# A nanobody against a KTSC domain-containing protein

A tryptophan on a helix of the target, a KTSC domain-containing protein, was the landmark of this site, touching several side chains of the starting nanobody.

Target sequence: MTLYEFNALDEMEQAEAVWDSVFIADREDSEHNILLYQRDAFYIEVYYHKEYNVIRRFRSFSSTEQLNPYLEKMKLKNKF

Starting nanobody: EVQLVESGGGLVQAGGSLRLSCVASGIRLELRNIAWYRQPPGNERDWVATIWLFIIKYADSVKGRFTVSRDNAKNTLYLQMNSLEPEDTATYYCWDKRTNIWGQGTLVTVSS

Modelled complex:
């Protein structure tokens, strides 16, 4: 599956694509737990609301620059 | 440390119901891909159902009879089993895909 094909899916189809994807890492912002997955040659973030337990959106990208927040978090986890 | 502890198994007559529980520690179940598996006596583990976030999938053999639910406040996953058949006799396990950790299992025996 290409990034373009993923972005053309509806929300349930996107969730099914993530179901088969490889979990990489997580992070959070003020409202969400953000789960990072890898599928084929691209990455998918799942924004899962902390309070209401719903998927708010998917964010997909292929650039490795967008992985930086996760790499820093992984370094901190390994220290503890 | 991640731990999963199943409970609620027992002896029940065919047509009966049971509710299994899986209590987790060391992880937040609401963020995980968690599955129920069962191992019939003398057989391999068979997939029963999986929950990821709010998406739930069932094996064809249990659709319409079994229901998965989750209580996030109690960090507990449930398997409601209705219309039980002798073929449902098994040890039931919960499994966290991310860590590949299994619970100890809970035995369900369905008598005819």
């Amino acid at each position: 599956m290409t990034l373009y094909e993923f972005n053309a899916l509806d929300e349930m189809e996107q969730a099914e694509a993530v179901w088969d994807s490889v979990f990489i890492a997580d992070r959070e912002d003020s409202e969400h737990n953000i789960l990072l997955y890898q599928r084929d040659a691209f990455y998918i973030e799942v924004y899962y609301h902390k309070e209401y337990n719903v998927i708010r959106r998917f964010r997909s990208f292929s650039s490795t620059e967008q992985l930086n927040p996760y790499l820093e978090k992984m370094k901190l986890k390994n220290k503890f | 440390e991640v731990q999963l502890v199943e409970s609620g198994g027992g002896l029940v007559q065919a047509g009966g119901s049971l509710r299994l529980s899986c209590v987790a520690s060391g992880i937040r179940l609401e963020l995980r891909n968690i599955a129920w598996y069962r191992q019939p006596p003398g057989n391999e583990r068979d997939w029963v159902a999986t929950i990821w976030l709010f998406i739930i999938k069932y094996a064809d053999s249990v659709k319409g009879r079994f229901t998965v639910s989750r209580d996030n406040a109690k960090n507990t996953l449930y398997l409601q089993m209705n219309s039980l058949e002798p073929e449902d006799t098994a040890t039931y396990y919960c499994w966290d895909k991310r860590t590949n950790i299994w619970g100890q299992g809970t035995l369900v025996t369905v008598s005819s």

Every structure and every effect on binding described here came from a model's prediction, and none was measured. Residues are numbered sequentially along each chain, without an antibody numbering scheme.

That tryptophan, target W19, met binder T50, W52, I55 and K57, all in CDR2. Nearby, binder L31, L53 and F54 gathered around target Y48. Each mutant was made from the baseline, the best binder up to that point, and compared with it.

## CDR2 across the target's helix and strands

L53->W + I55->D made predicted binding much weaker. Binder L53 had rested against target L35, Y48 and I55, and binder I55 against target A15 and W19. The mutant could not be placed reliably. Extra bulk at one nonpolar patch or a charge at the other could have been responsible.

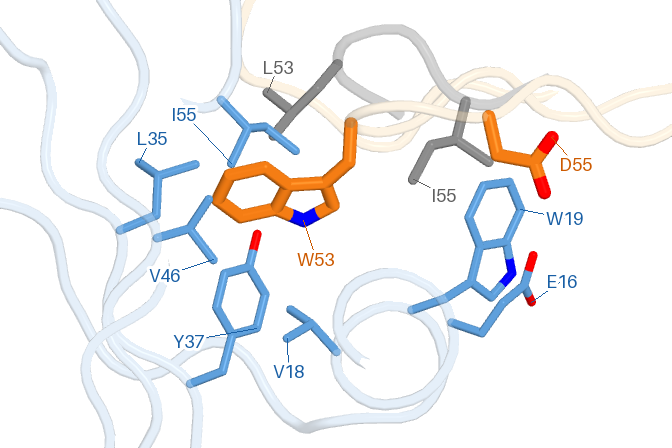
L53->W + I55->D is overlaid on the baseline pose, with old side chains in gray, new ones in orange and target residues, including W19, L35 and I55, in blue. Here and below, any dashes link polar atoms that lie close in one sampled model; the description keeps to bonds found in a majority of the models.

W52->F + I55->L had a negative predicted effect. Binder W52 had touched target A15, V18, W19, Y37 and V46 and hydrogen-bonded to Y37. Phenylalanine is smaller and lacks the ring NH, a plausible cost, although the new pose was uncertain and the leucine may have contributed.

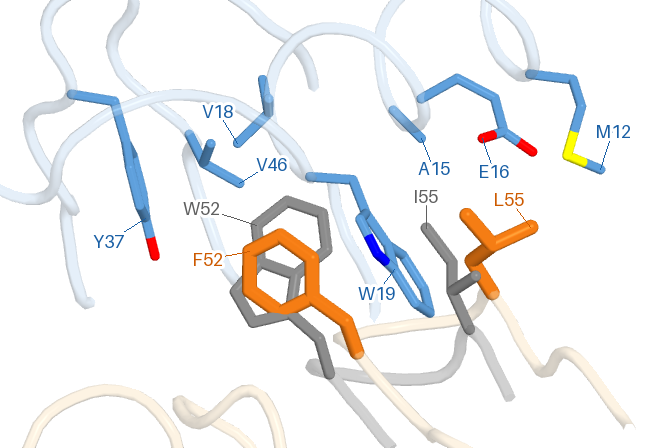
W52->F + I55->L is shown with target A15, V18, W19 and Y37.

With W52->M + F54->E, the nanobody was far less likely to bind, by the model. Methionine replaced the broad ring beside target Y37, and glutamate replaced the ring that had met target Y48, N53 and V54. No dependable pose emerged, and the two losses could not be separated.

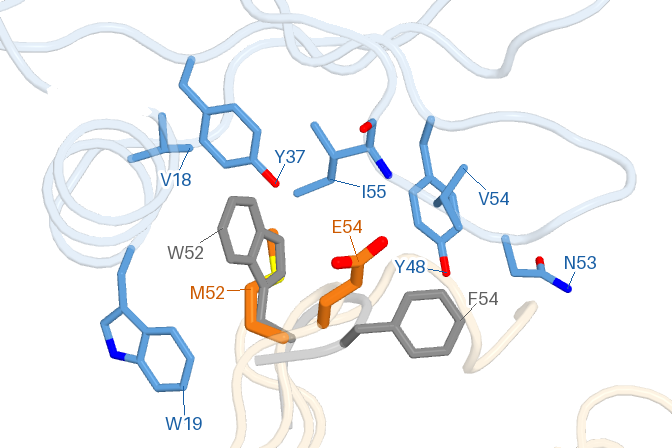
W52->M + F54->E is overlaid on the baseline pose near target W19, Y37 and Y48.

L53->I alone lowered predicted affinity sharply and left the binding geometry unresolved. Isoleucine matches leucine in size but branches closer to the backbone. The space between target L35, Y48 and I55 therefore seemed to demand a particular shape as well as a nonpolar side chain.

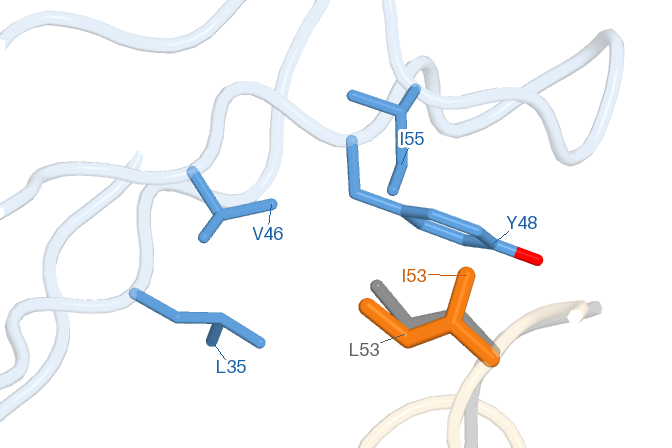
L53->I is shown among target L35, V46, Y48 and I55.

For W52->G + L53->K, the predicted effect was strongly negative, and the model found no convincing pose. Glycine removed the side chain with the widest reach across the site, while lysine brought a charge to the position facing target L35. Either could have undone the nonpolar core.

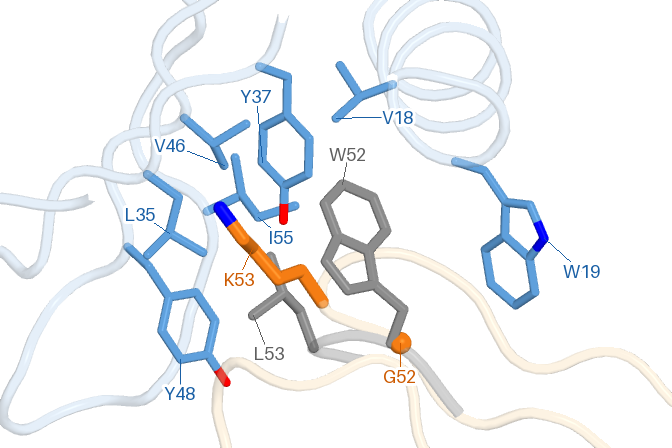
W52->G + L53->K is overlaid on the baseline pose beside target W19, L35 and Y37.

## CDR1 and its CDR2 neighbours

E30->G + I55->R gave much weaker predicted binding. Binder E30 had only grazed target Y48, K50 and N53, whereas binder I55 had lain against the helix. Arginine may have suited that surface poorly, or glycine may have loosened CDR1, but the pose was too uncertain to tell.

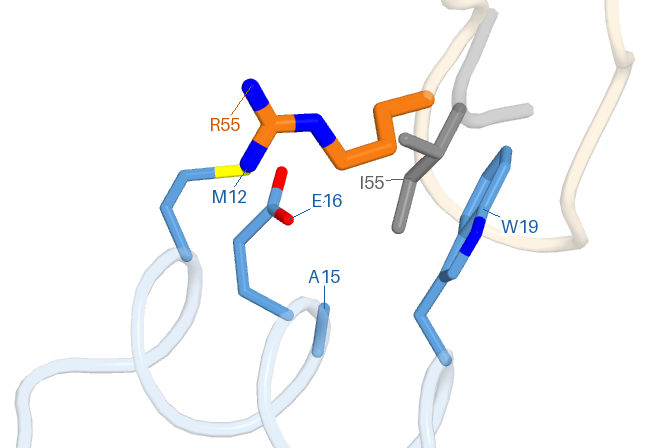
I55->R is overlaid on the baseline pose by target M12, A15, E16 and W19.

E30->K + L53->G left the nanobody much less likely to bind, by the model, with no settled placement. Losing the leucine's contacts with target L35, Y48 and I55 was a likely cause, given the earlier sensitivity to isoleucine. The lysine's share was unknown.

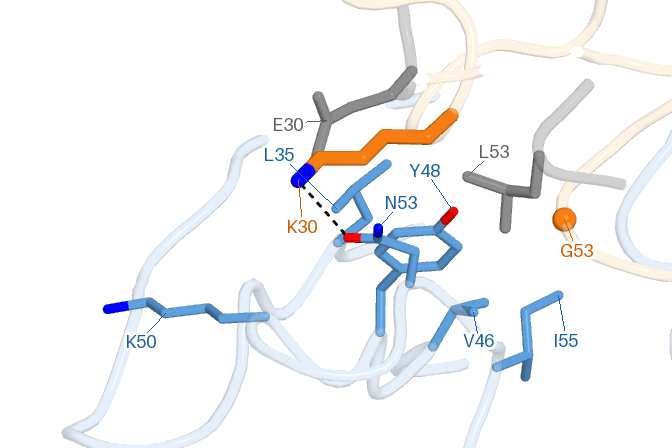
E30->K + L53->G is shown with target L35, Y48, K50 and N53.

R28->T left predicted affinity about the same and was not kept. Binder R28 had brushed target N33, and threonine made no lasting contact. Binder E30 gained packing and a hydrogen bond with target Y48, without evident net benefit.

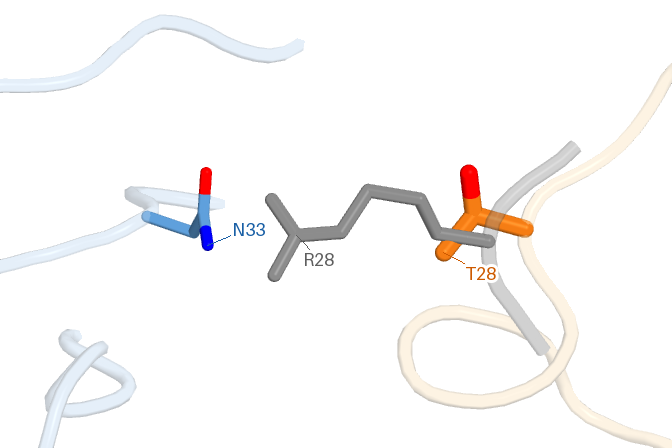
R28->T is shown near target N33.

E30->R + N33->T made predicted binding much stronger and became the baseline. Where glutamate had made only glancing contact, binder R30 lay against target Y48 and K50 and hydrogen-bonded to target N33 and the backbone of H49 and K50. Binder position 33 merely lost a faint touch on target W19. Arginine's reach and multiple hydrogen-bond donors offered the likelier explanation, although neither edit was tried alone.

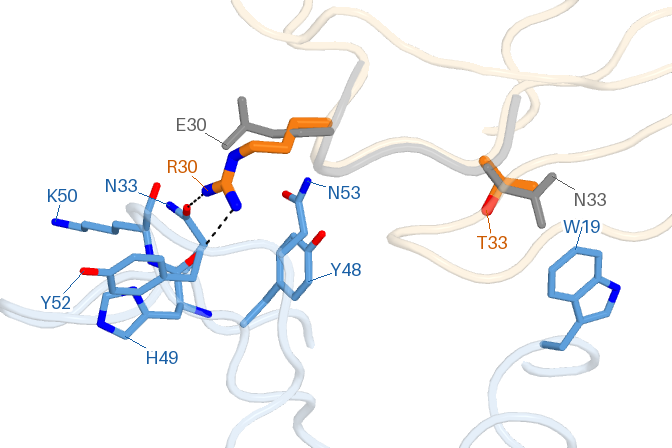
E30->R + N33->T is shown with target W19, N33, Y48, H49 and K50.

## The flanks of CDR2, with CDR3

F54->V + K97->F lowered predicted affinity greatly, and no trustworthy pose remained. In this baseline, binder F54 had leaned on target I55, and K97 in CDR3 had skimmed target W19 and S21. These modest contacts did not reveal which edit mattered.

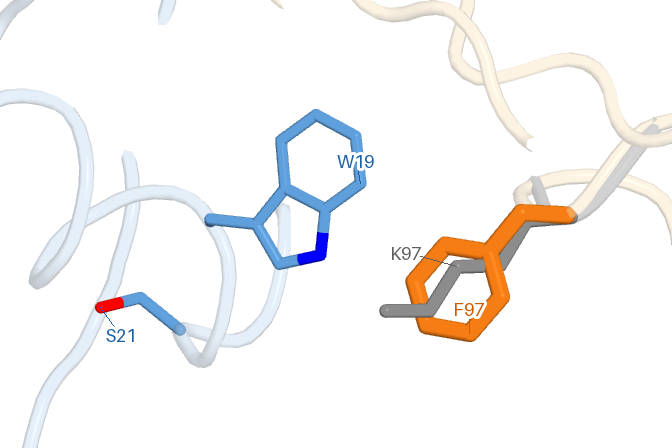
K97->F is overlaid on the baseline pose near target W19 and S21.

The predicted effect of T50->F was strongly negative. Both side chains touched target W19, and binder F54 even gained a contact with target N53, so the contacts did not explain the drop. A rigid ring may have been awkward to accommodate here.

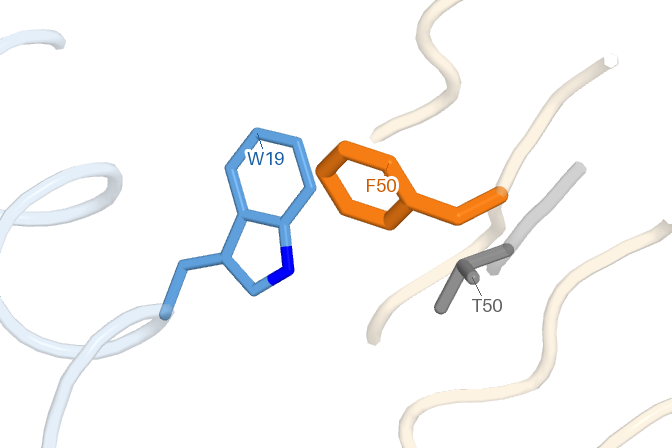
T50->F is shown beside target W19.

F54->D raised predicted affinity and was carried forward. Aspartate kept the contact with target I55, added target V54 and hydrogen-bonded to the backbone of target I55. A short carboxylate can accept a bond from a backbone NH, which probably suited this loop. Elsewhere, binder I55 reached target I55, and framework R70 hydrogen-bonded to target Y48.

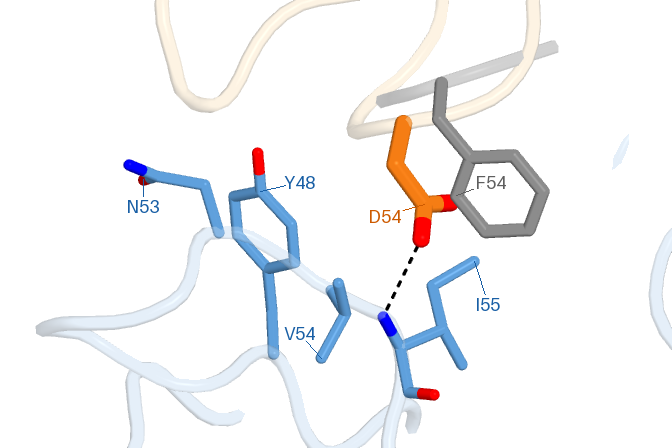
F54->D is shown with target Y48, N53, V54 and I55.

## Binder position 30 and the target's K50 loop

After R30->D + K97->L, binding was far less likely, by the model, and the pose was unresolved. Binder R30 had by then added a hydrogen bond to target N53, and binder K97 had bonded to the backbone of target W19. Neither replacement side chain would normally donate hydrogen bonds, which may explain the loss.

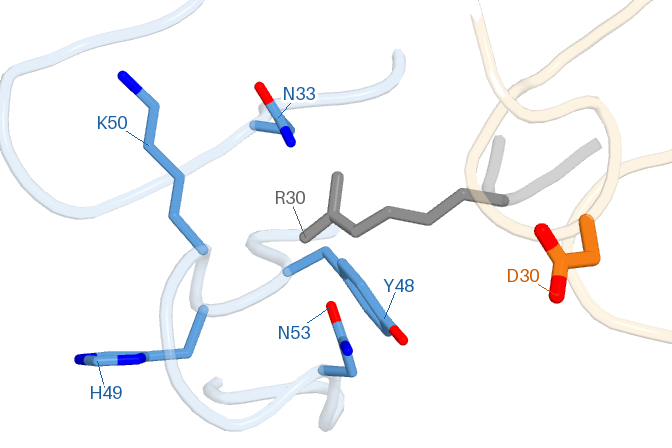
R30->D is shown with target N33, Y48, H49, K50 and N53.

R30->K + R98->T weakened predicted binding greatly. Lysine kept the charge but only grazed target N33, Y48, K50 and N53, and threonine scarcely reached target F23, where binder R98 had rested. Binder L31 also lost target Y48, and binder I55 lost target I55. Charge alone apparently could not reproduce arginine's network, though both edits may have been costly.

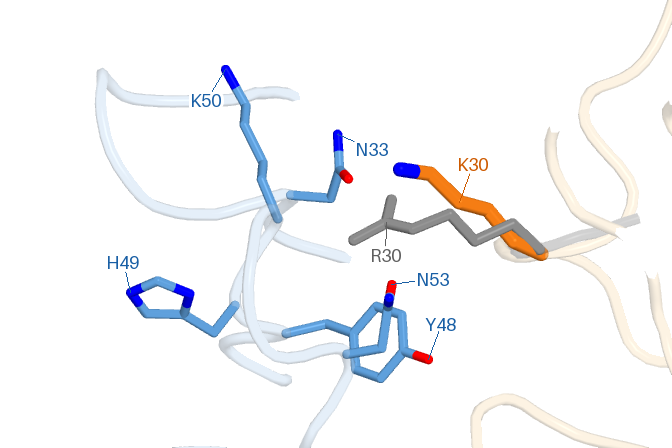
R30->K is shown near target N33, Y48, K50 and N53.

Predicted affinity was much lower for R30->L + D54->F. Leucine still touched target Y48 and phenylalanine touched target I55, but the hydrogen bonds at both positions vanished. Binder L53 gained target L35, while binder L31, W52 and I55 lost some packing. Nonpolar contact seemed a poor substitute for bonds to the target's backbone.

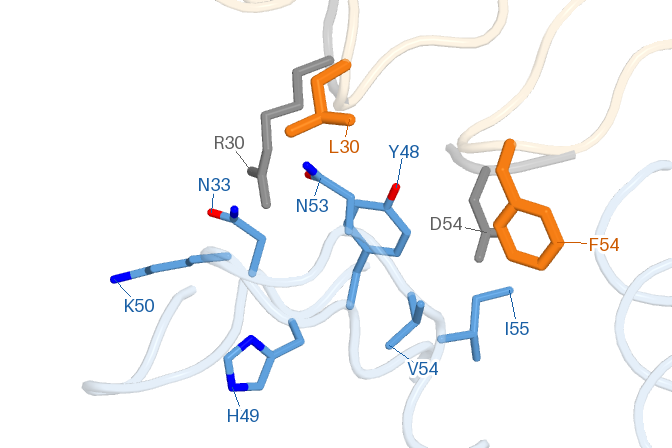
R30->L + D54->F is shown with target Y48, K50, V54 and I55.

## Around target W19 and F23

T50->A + R98->S had a large negative predicted effect. Alanine still met target W19, but serine hardly reached target F23. Binder R30 also stopped packing against target K50, while binder L53 gained target L35. Shortening residue 98 was a plausible cause, though it was not isolated.

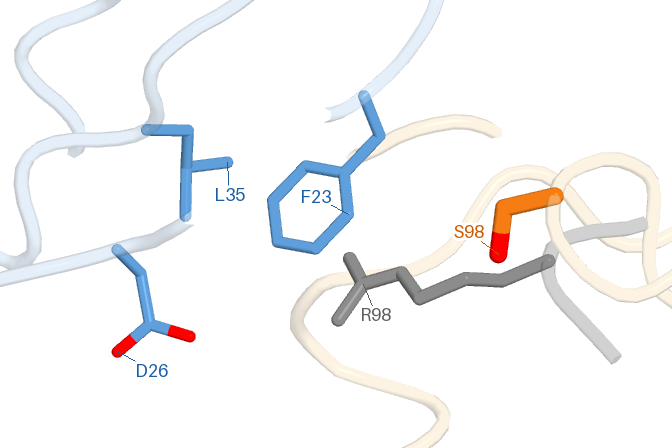
R98->S is shown with target F23, D26 and L35.

T33->W + T50->M made the nanobody more likely to bind, by the model, and became the baseline. Binder T33 had lacked a stable partner, whereas tryptophan settled against target W19, and methionine preserved position 50's contact with that ring. Binder W52 gained target F58 and binder I55 gained target M12, although R30 lost its packing on target K50. An aromatic ring and a flexible chain may together have enclosed W19 more fully.

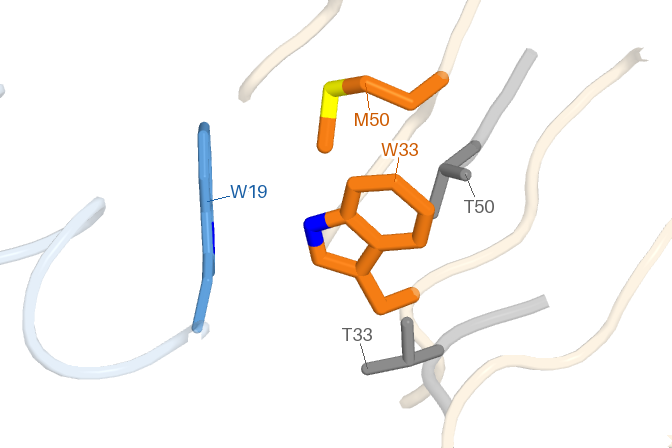
T33->W + T50->M is shown around target W19.

R98->K alone made predicted binding much weaker. Lysine still lay against target F23, so the contacts left the result unexplained. Arginine's flat guanidinium group may have suited the aromatic ring better than lysine's compact amine.

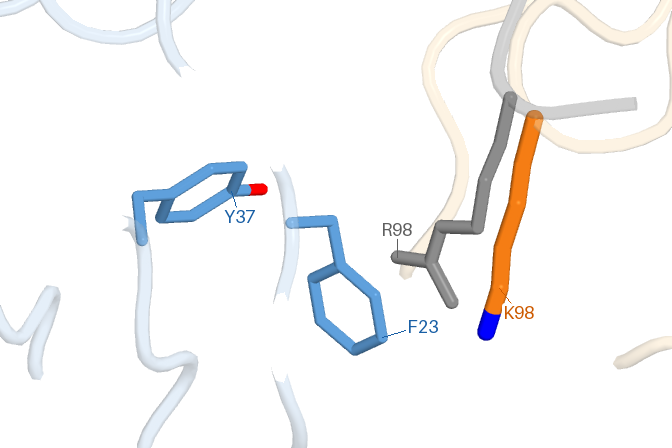
R98->K is shown with target F23 and Y37.

With M50->L + R98->K, predicted affinity fell steeply. The old side chains had touched target W19 and F23 respectively, and the mutant could not be positioned with confidence. Because the lysine edit had been damaging alone, this said little about leucine.

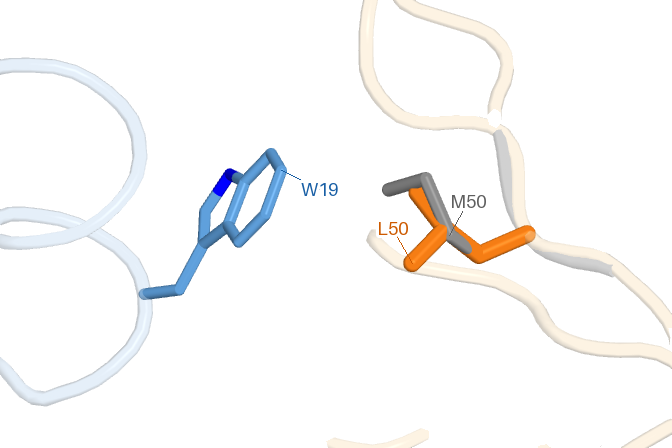
M50->L is overlaid on the baseline pose beside target W19.

## The interface as a whole

The best design carried E30->R + N33->W + T50->M + F54->D relative to the start. Its predicted binding was much stronger, and its interface was modelled with confidence.

Final nanobody: EVQLVESGGGLVQAGGSLRLSCVASGIRLRLRWIAWYRQPPGNERDWVAMIWLDIIKYADSVKGRFTVSRDNAKNTLYLQMNSLEPEDTATYYCWDKRTNIWGQGTLVTVSS

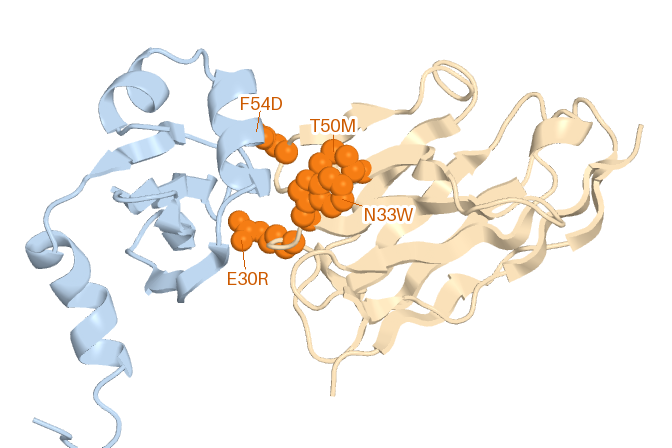
The whole final complex is shown with the target in pale blue, the binder in pale orange and the side chains that differ from the start as orange spheres.

The predictions favored a nonpolar CDR2 core, with binder W52 spanning the helix and strands and bonding to target Y37, binder L53 against target Y48 and I55, and binder I55 beside target M12 and W19. Of these, only L53 was tested alone. Around target W19 they favored binder W33 and M50 as a pair, next to the unedited K57 and its salt bridge to target E16.

At the edges, they favored side chains able to bond to the target's backbone: arginine at binder position 30, aspartate at 54 and, less certainly, lysine at 97. Arginine was also preferred at 98, against target F23. The clearest edits to avoid were isoleucine at 53, phenylalanine at 50 and lysine at 98, and every paired edit that removed binder R30, W52 or I55 also lowered predicted affinity.